# Fitting a nanobody to a gamma-glutamyl-gamma-aminobutyrate hydrolase family protein

How can a binder cover a surface where greasy side chains lie among acidic groups and exposed backbone? Burying hydrocarbon is favorable, but polar groups that lose their water need new partners. A 124-residue nanobody (VHH) faces this problem on its target, a gamma-glutamyl-gamma-aminobutyrate hydrolase family protein from Microbacteriaceae. All structures and binding outcomes here are computed predictions, and none has been measured experimentally.

Target sequence: MSAQVPFLLVVDGTNERADQTFTNVLDTLTQQVVAVARTVGWLPNRLYIGDVSEEAVREAYSRADAVVIMGGEDVTPELYGRGVDYPESGNHLRVADERTTELVRESVANGKPVFGICRGLQLMNVALGGTLIQHLETADAHRKTGREEHEFVKHPVSLIEGSKLREILEQPEIDTESSHHQAVDALGQNLRIAAVAPDGTVEAIEHETAPVLAVQWHPESLGSDPGQLETLLRGLLEYLRAYNQSAIPAAEAPTAL

Starting nanobody: QVQLVESGGGLVQTGDSLRLSCAASGRTSDIYNMGWFRQAPGKERELVAAINLITDYAYYADFAKGRFTISRDNAKNMLYLRMSSLKPEDTAVYYCAASTRHYMYIGPEYYDYWGQGTQVTVSS

A model of the two together, with the target as the first chain:
């Protein structure tokens, strides 16, 4: 039994974005996850999944004990059967999206813990066959636009009674910082809703059996309650502990006399 | 299947109040949003108000704000629309509708179940 610090793979789409303001916002969010993960007891490693070779992706994933999927660009619409002609459509990172959805499917199949944030929730849903609302009619309740487009909107979310997320956060309702214009439409296979916004937007999902969950808001934002991200990353560590306890291979069983 | 039955329509005068009721029956556990729509002669069906059955958040069309209140009674599977300060332009057939979608859409194409409607007529 090793007392080694568990590895946390922190997945981002690319380090090669043209918009420097967007790049700085996403880097700040990822640095917050990395910093808090260390405090919780993870050894975090960042991966720009769209920028590296497939071999590097496989190597990083195989070493990871758990995965966090960061936010970013809109999800590639073809992955959920839609086109690119929708309001406020942005860039799409097809290679990054394809690779990330494959990691989600593999993690569900093998019981590797995953925590998705914002775009990470959407990729998780799509990976399991779900769909997205391409542009919310109530988008102004979930993000700012124009000169303020990199700032967050605040709104409450209701945590669903009996959900794993409600158990982790120990509150029936929380205030969130939000920056998204897309959301879950049809849920993917074996997913359930764990949180909702007032307008019915799905704000969290969790897998029915695998240690996989995601939130649509940004607990890692600088304006968020600092304990919120810490509690979520600690919940992910508890998932890892539960998986390791239940995954004893038959080859390690005592030999009968 | 869900069945929706409206009641409470009728002829009223400008400035009057009226409460519409909608009884829901059948497989209601898959319904996440309910609302009231209206259709005046020669016009498209339009949302009046909607309510999310998880959060109780209510949305109102601009013409309804401050005059109409949507509410529900979960124990009785009832949806209500209290209309006050009624005007002749509120004259329409009012429909109860329900959606299996989690997100509260305002377009009628996103509502899966509809009542037959109840007429509200507001005289000058």
């Amino acid at each position: 039994m090793s007392a080694q610090v568990p590895f946390l793979l922190v997945v981002d789409g690319t380090n090669e974005r043209a918009d420097q303001t967007f790049t700085n916002v996403l880097d700040t969010l990822t640095q917050q996850v990395v910093a808090v993960a260390r405090t919780v007891g993870w050894l975090p490693n960042r991966l720009y999944i769209g920028d590296v070779s497939e071999e590097a992706v496989r190597e990083a994933y195989s070493r990871a004990d758990a995965v966090v999927i960061m936010g970013g660009e809109d999800v590639t619409p073809e992955l959920y059967g839609r086109g690119v002609d929708y309001p406020e459509s942005g860039n799409h990172l097809r290679v990054a999206d394809e690779r990330t959805t494959e990691l989600v499917r593999e993690s569900v199949a093998n019981g590797k813990p995953v925590f998705g944030i914002c775009r990470g929730l959407q990729l998780m849903n799509v990976a399991l066959g779900g769909t997205l609302i391409q542009h919310l009619e109530t988008a102004d309740a979930h993000r700012k636009t124009g000169r303020e487009e990199h700032e967050f909107v605040k709104h409450p979310v209701s945590l669903i009674e009996g959900s794993k997320l409600r158990e982790i956060l120990e509150q029936p309702e929380i205030d969130t910082e939000s920056s998204h214009h897309q959301a879950v439409d049809a849920l993917g296979q074996n997913l359930r809703i764990a949180a909702v916004a007032p307008d019915g937007t799905v704000e969290a999902i969790e897998h029915e059996t695998a240690p996989v969950l995601a939130v649509q808001w940004h607990p890692e934002s600088l304006g968020s309650d600092p304990g919120q991200l810490e509690t979520l990353l600690r919940g992910l560590l508890e998932y890892l502990r539960a998986y390791n306890q239940s995954a004893i291979p038959a080859a390690e069983a005592p030999t009968a006399l | 299947q869900v069945q929706l039955v409206e009641s409470g329509g009728g002829l009223v005068q400008t400035g009057d109040s009226l409460r519409l009721s909608c009884a829901a029956s059948g497989r209601t556990s898959d319904i996440y949003n309910m609302g009231w729509f209206r259709q005046a002669p020669g016009k498209e069906r339009e949302l009046v108000a909607a309510i999310n059955l998880i959060t109780d958040y209510a949305y109102y069309a601009d013409f309804a704000k401050g005059r109409f209140t949507i509410s529900r009674d979960n124990a009785k599977n009832m949806l209500y629309l209290r209309m006050s300060s009624l005007k002749p332009e509120d004259t329409a057939v009012y429909y109860c509708a329900a959606s299996t979608r989690h997100y509260m859409y305002i377009g009628p194409e996103y509502y899966d179940y509809w009542g037959q409607g109840t007429q509200v007529t507001v005289s000058s």

Residues are numbered sequentially along each chain, without an antibody numbering scheme.

Two binding loops form the starting interface. In CDR2, Ile54, Thr55 and Tyr57 cover target Val196, Pro198 and Asp199. In CDR3, Arg101 forms a salt bridge with target Asp185, while His102 through Tyr105 meet a mix of nonpolar and polar groups. Each trial makes swaps in the working design, the best nanobody so far.

## Trial 1: N52E, T55Y and Y103E

What happens when N52E and T55Y in CDR2 join Y103E in CDR3? The result is a far poorer predicted binder, so the starting nanobody remains the working design.

Beforehand, binder Asn52 grazes target Pro198 and Gly200, Thr55 hydrogen-bonds to the Pro198 backbone, and Tyr103 nestles among target Ile133, Leu136, Asp199 and Thr201. The variant cannot be placed reliably. Trading a well-packed ring for a negative charge near acidic residues may be costly, but no single swap can be blamed.

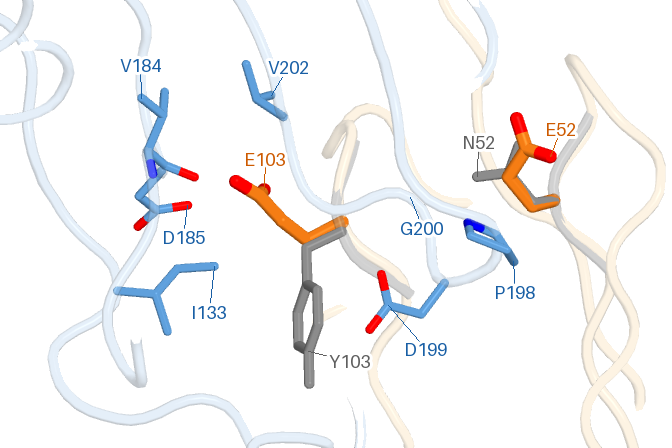
Y103E and N52E are overlaid on the earlier pose near target Ile133, Pro198 and Asp199, with old side chains gray, new ones orange and target residues blue. Throughout, dashed lines are the polar contacts of just the one model drawn; only those that persist from model to model count as bonds in the text.

## Trial 2: T55W, M104K and Y105I

How does the nanobody fare with T55W, M104K and Y105I? By the model, it is much less likely to bind, and the swaps are dropped.

In the working design, Thr55 rests on target Pro198, Met104 shares a backbone hydrogen bond with target Asp199, and Tyr105 leans on target Ile133. No dependable arrangement emerges for the variant. Added bulk, new charge and a lost ring could each contribute.

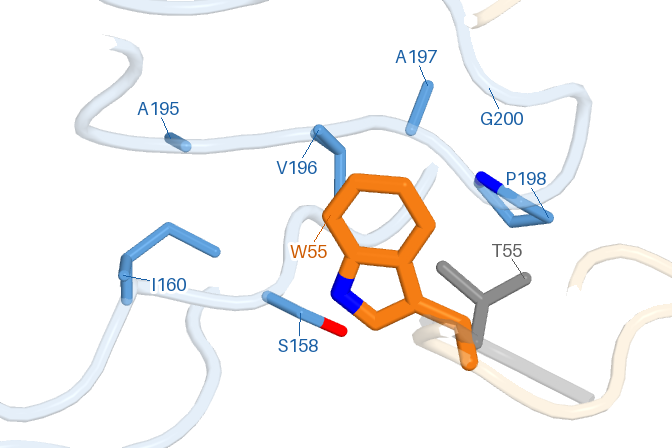
T55W is overlaid on the earlier pose beside target Val196, Ala197 and Pro198.

## Trial 3: I106S

What does I106S do in CDR3? It gives a better predicted binder and enters the working design.

Binder Ile106 only brushes target Glu137, whereas serine hydrogen-bonds to it through both backbone and side chain. Binder Tyr105 also gains a hydrogen bond to target Asp185. A small hydroxyl group probably suits this acidic neighbor better than a branched hydrocarbon does.

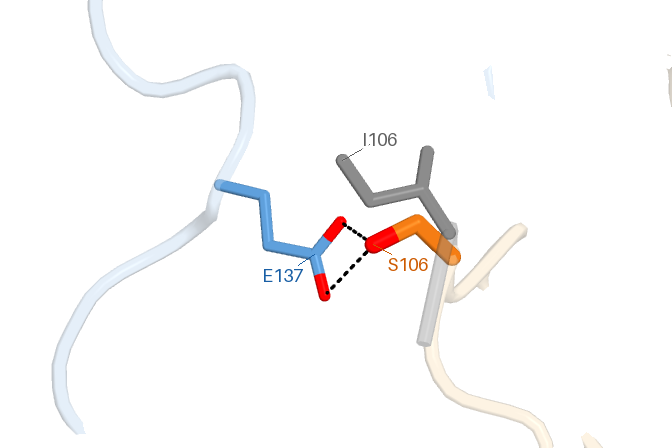
I106S is shown with target Glu137.

## Trial 4: H102T

Does H102T in CDR3 change the outlook? The variant is about as likely to bind, by the model, and histidine stays.

Binder His102 lies against target Ile193 and Val202. Threonine exchanges that packing for a hydrogen bond to the backbone of target Gly200, while binder Met104 settles against target Asp199. The gains and losses may roughly cancel.

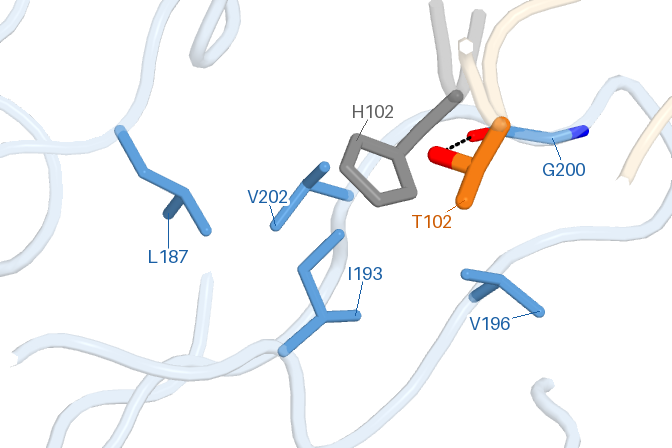
H102T appears among target Ile193, Gly200 and Val202.

## Trial 5: I54V, Y57R and S106G

What follows from combining I54V, Y57R and S106G? Binding becomes far less likely in the model, so none is kept.

Before the swaps, binder Ile54 touches target Val196, Tyr57 covers target Pro198, and Ser106 hydrogen-bonds to target Glu137. Afterward, the nanobody's position is uncertain. Valine shortens a nonpolar side chain, arginine replaces a ring with a flexible cation, and glycine removes a hydroxyl. Any of these might matter.

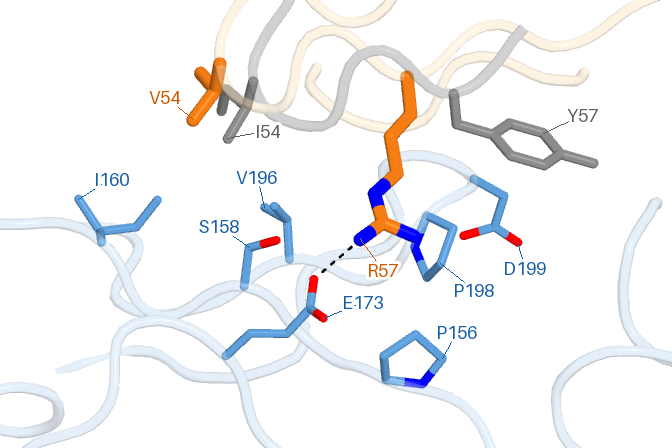
Y57R and I54V are drawn with target Val196, Pro198 and Asp199.

## Trial 6: N52L

How does CDR2 respond to N52L? This nanobody is a poorer predicted binder, and asparagine remains.

Binder Asn52 skims target Pro198, Asp199 and Gly200, while leucine presses against Val196 and Gly200. Binder Tyr57 gains hydrogen bonds to target Ser158 and Glu173, plus contact with Ala197. However, binder Ile54 loses target Val196, and Thr55 loses its packing and hydrogen bond at target Pro198. Leucine seems to shift the loop away from more valuable contacts.

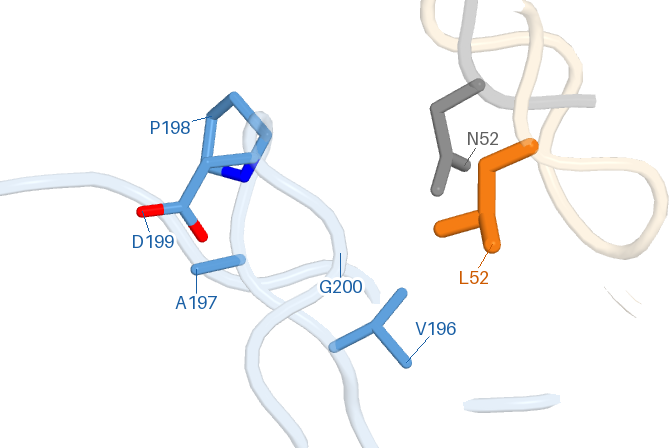
N52L is shown beside target Val196 through Gly200.

## Trial 7: Y103R

What is the effect of Y103R alone? The model makes it a far poorer binder, so tyrosine is retained.

Binder Tyr103 fits against target Ile133, Leu136, Asp199 and Thr201. It also hydrogen-bonds to the Thr138 side chain and the backbones of Glu137, Thr138 and Gly200. With arginine, no trustworthy placement is found. Glutamate here also belonged to a much poorer variant, suggesting that the site favors a hydroxyl-bearing ring over either charge.

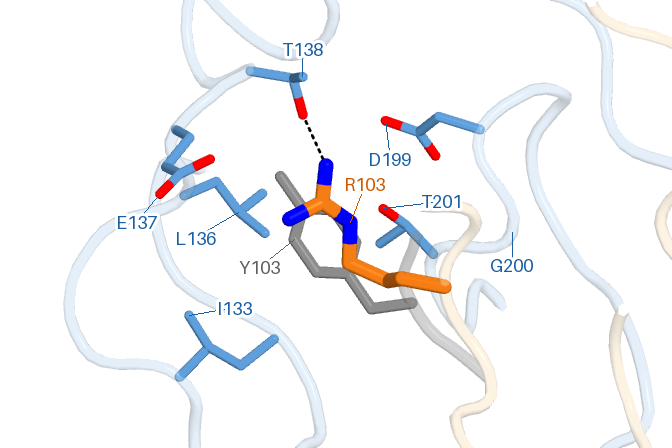
Y103R appears with target Ile133, Leu136, Thr138 and Asp199.

## Trial 8: T55L

Where does T55L leave the nanobody? It is much less likely to bind, by the model, and the swap is discarded.

Binder Thr55 both touches target Pro198 and hydrogen-bonds to its backbone. Leucine's contacts are unknown because the complex is uncertain, but it is larger and lacks a hydroxyl. A preference for a small polar residue would also fit the earlier combinations containing tyrosine or tryptophan here.

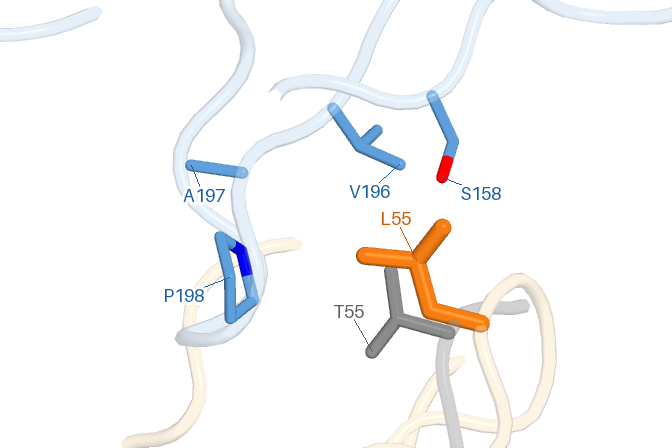
T55L is drawn near target Ser158, Val196 and Pro198.

## Trial 9: M104K

What does M104K do by itself in CDR3? A far poorer predicted binder results, and methionine stays.

Both residues make the same backbone-to-backbone hydrogen bond with target Asp199, so the contacts do not explain the drop. Nearby acidic groups evidently do not guarantee that a positive charge helps.

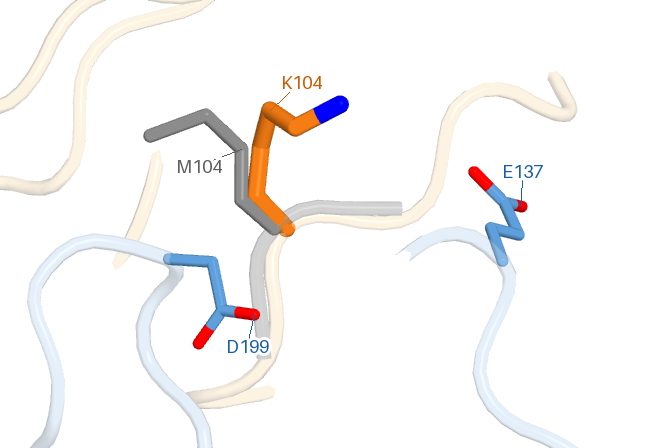
M104K is shown with target Glu137 and Asp199.

## Trial 10: M104R

How does M104R compare with the working design? It is less likely to bind, by the model, though the drop is smaller than with lysine. Methionine is kept.

The backbone hydrogen bond to target Asp199 again survives, leaving the cause unclear. Both charged side chains might pay for shedding water without gaining a salt bridge.

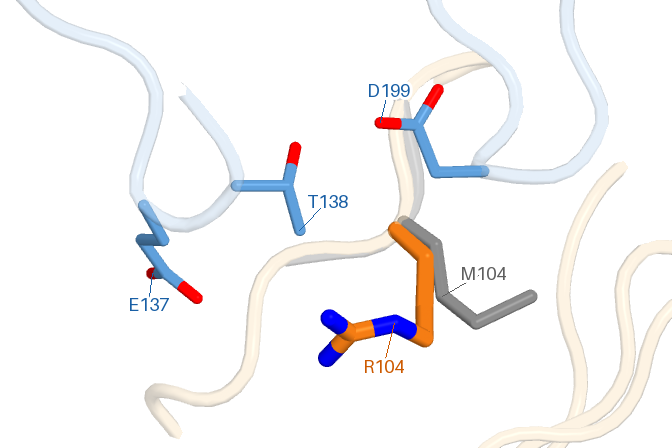
M104R appears beside target Glu137, Thr138 and Asp199.

## Trial 11: H102F

What comes of H102F? The nanobody is a better predicted binder and becomes the working design.

Phenylalanine keeps histidine's contacts with target Ile193 and Val202 and also reaches Leu187. Binder Tyr103 gains packing against target Glu137. A larger, nonpolar ring plausibly covers this greasy patch more fully, whereas threonine merely traded one kind of contact for another.

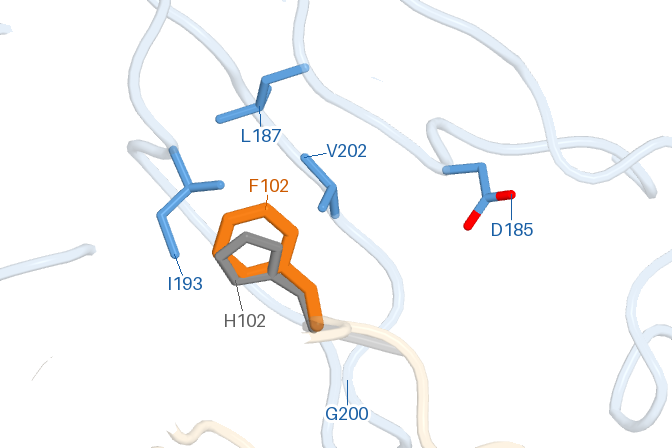
H102F is drawn among target Leu187, Ile193 and Val202.

## Trial 12: I54M, Y105F and G107Y

What do I54M, Y105F and G107Y do together? They make binding more likely in the model, and all are carried forward.

Binder Met54 preserves the contact with target Val196, which Thr55 now also touches. Binder Phe105 stays against target Ile133 but gives up tyrosine's hydrogen bond to Asp185. Where binder Gly107 hardly reaches target Glu137, tyrosine lies against it, although Tyr103 loses its own packing there. The added ring may help, but the swaps' separate contributions are unknown.

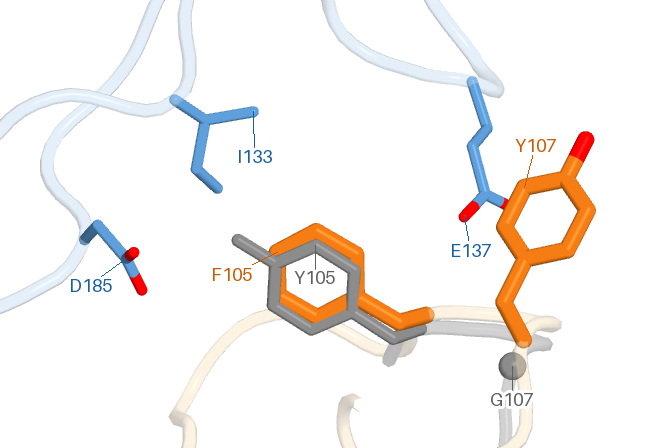
Y105F and G107Y are shown with target Ile133, Glu137 and Asp185.

## Trial 13: F102P, M104I and Y107G

How do F102P, M104I and Y107G play out in CDR3? Together they yield a much poorer predicted binder, leaving the working design unchanged.

Binder Pro102 retains target Ile193 and Val202 but loses Leu187. Binder Ile104 keeps the backbone bond to target Asp199 and adds packing there, while Gly107 scarcely meets target Glu137.

Elsewhere, binder Met54 moves from target Val196 to Ile160 and Ile193, binder Tyr32 also reaches Ile193, and Thr55 releases target Pro198. Proline's backbone constraint might drive this rearrangement, but the trial cannot isolate it.

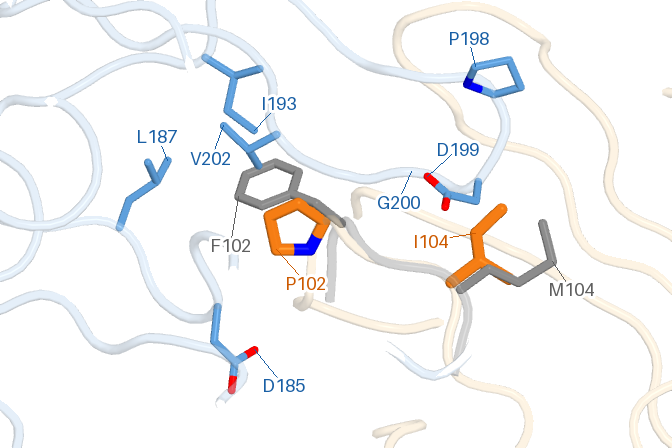
F102P and M104I appear with target Leu187, Ile193, Asp199 and Val202.

## Trial 14: F105I

What happens with F105I? By the model, the variant is far less likely to bind, so phenylalanine remains.

Binder Phe105 rests against target Ile133, whereas the isoleucine variant has no reliable bound position. Tyrosine and phenylalanine both support this contact, suggesting that a ring's shape and reach matter beyond greasiness alone.

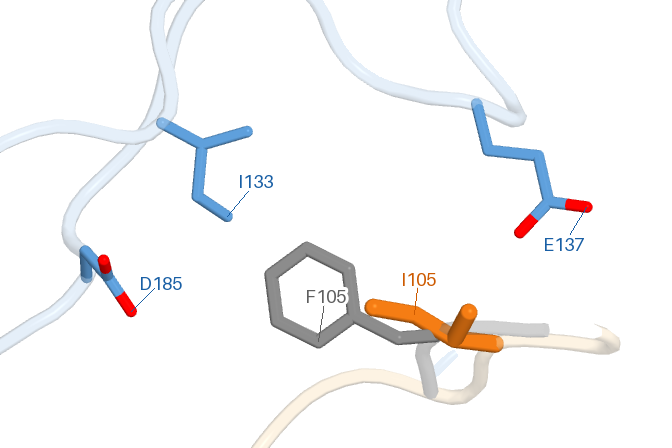
F105I is drawn near target Ile133, Glu137 and Asp185.

## The design with I54M, H102F, Y105F, I106S and G107Y

The best design overall comes from trial 12 and is a far better predicted binder than the starting nanobody. Its interface is modelled with confidence.

Final nanobody: QVQLVESGGGLVQTGDSLRLSCAASGRTSDIYNMGWFRQAPGKERELVAAINLMTDYAYYADFAKGRFTISRDNAKNMLYLRMSSLKPEDTAVYYCAASTRFYMFSYPEYYDYWGQGTQVTVSS

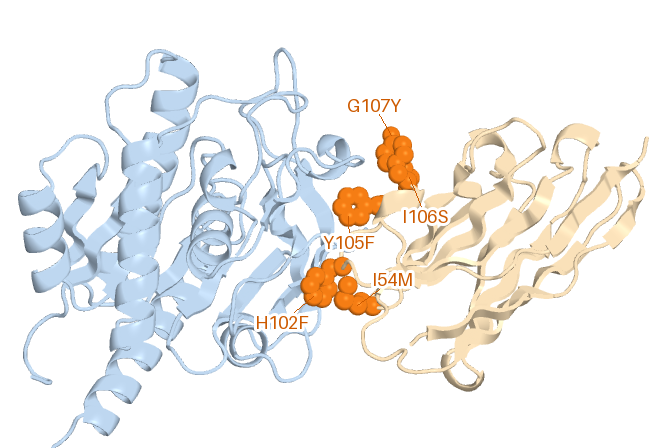
The whole final complex shows the target in pale blue and the binder in pale orange, with side chains changed from the start as orange spheres.

## What this target wants

The predictions favor an aromatic CDR3: Phe102 against target Leu187, Ile193 and Val202, Tyr103 combining packing with hydrogen bonds around target Thr138, and a ring at binder position 105 against target Ile133. Beside target Glu137, they favor a small hydrogen-bonding residue at position 106 and accommodate tyrosine at 107. Binder Arg101 keeps its salt bridge to target Asp185, though no swap tests it.

In CDR2, the favored designs keep Asn52, a nonpolar residue at 54 against target Val196, and Thr55 and Tyr57 against target Pro198. The predictions argue against charge at binder position 103, positive charge at 104, isoleucine at 105, bulk at 55, and new contacts gained at the cost of Thr55's hold on the target backbone.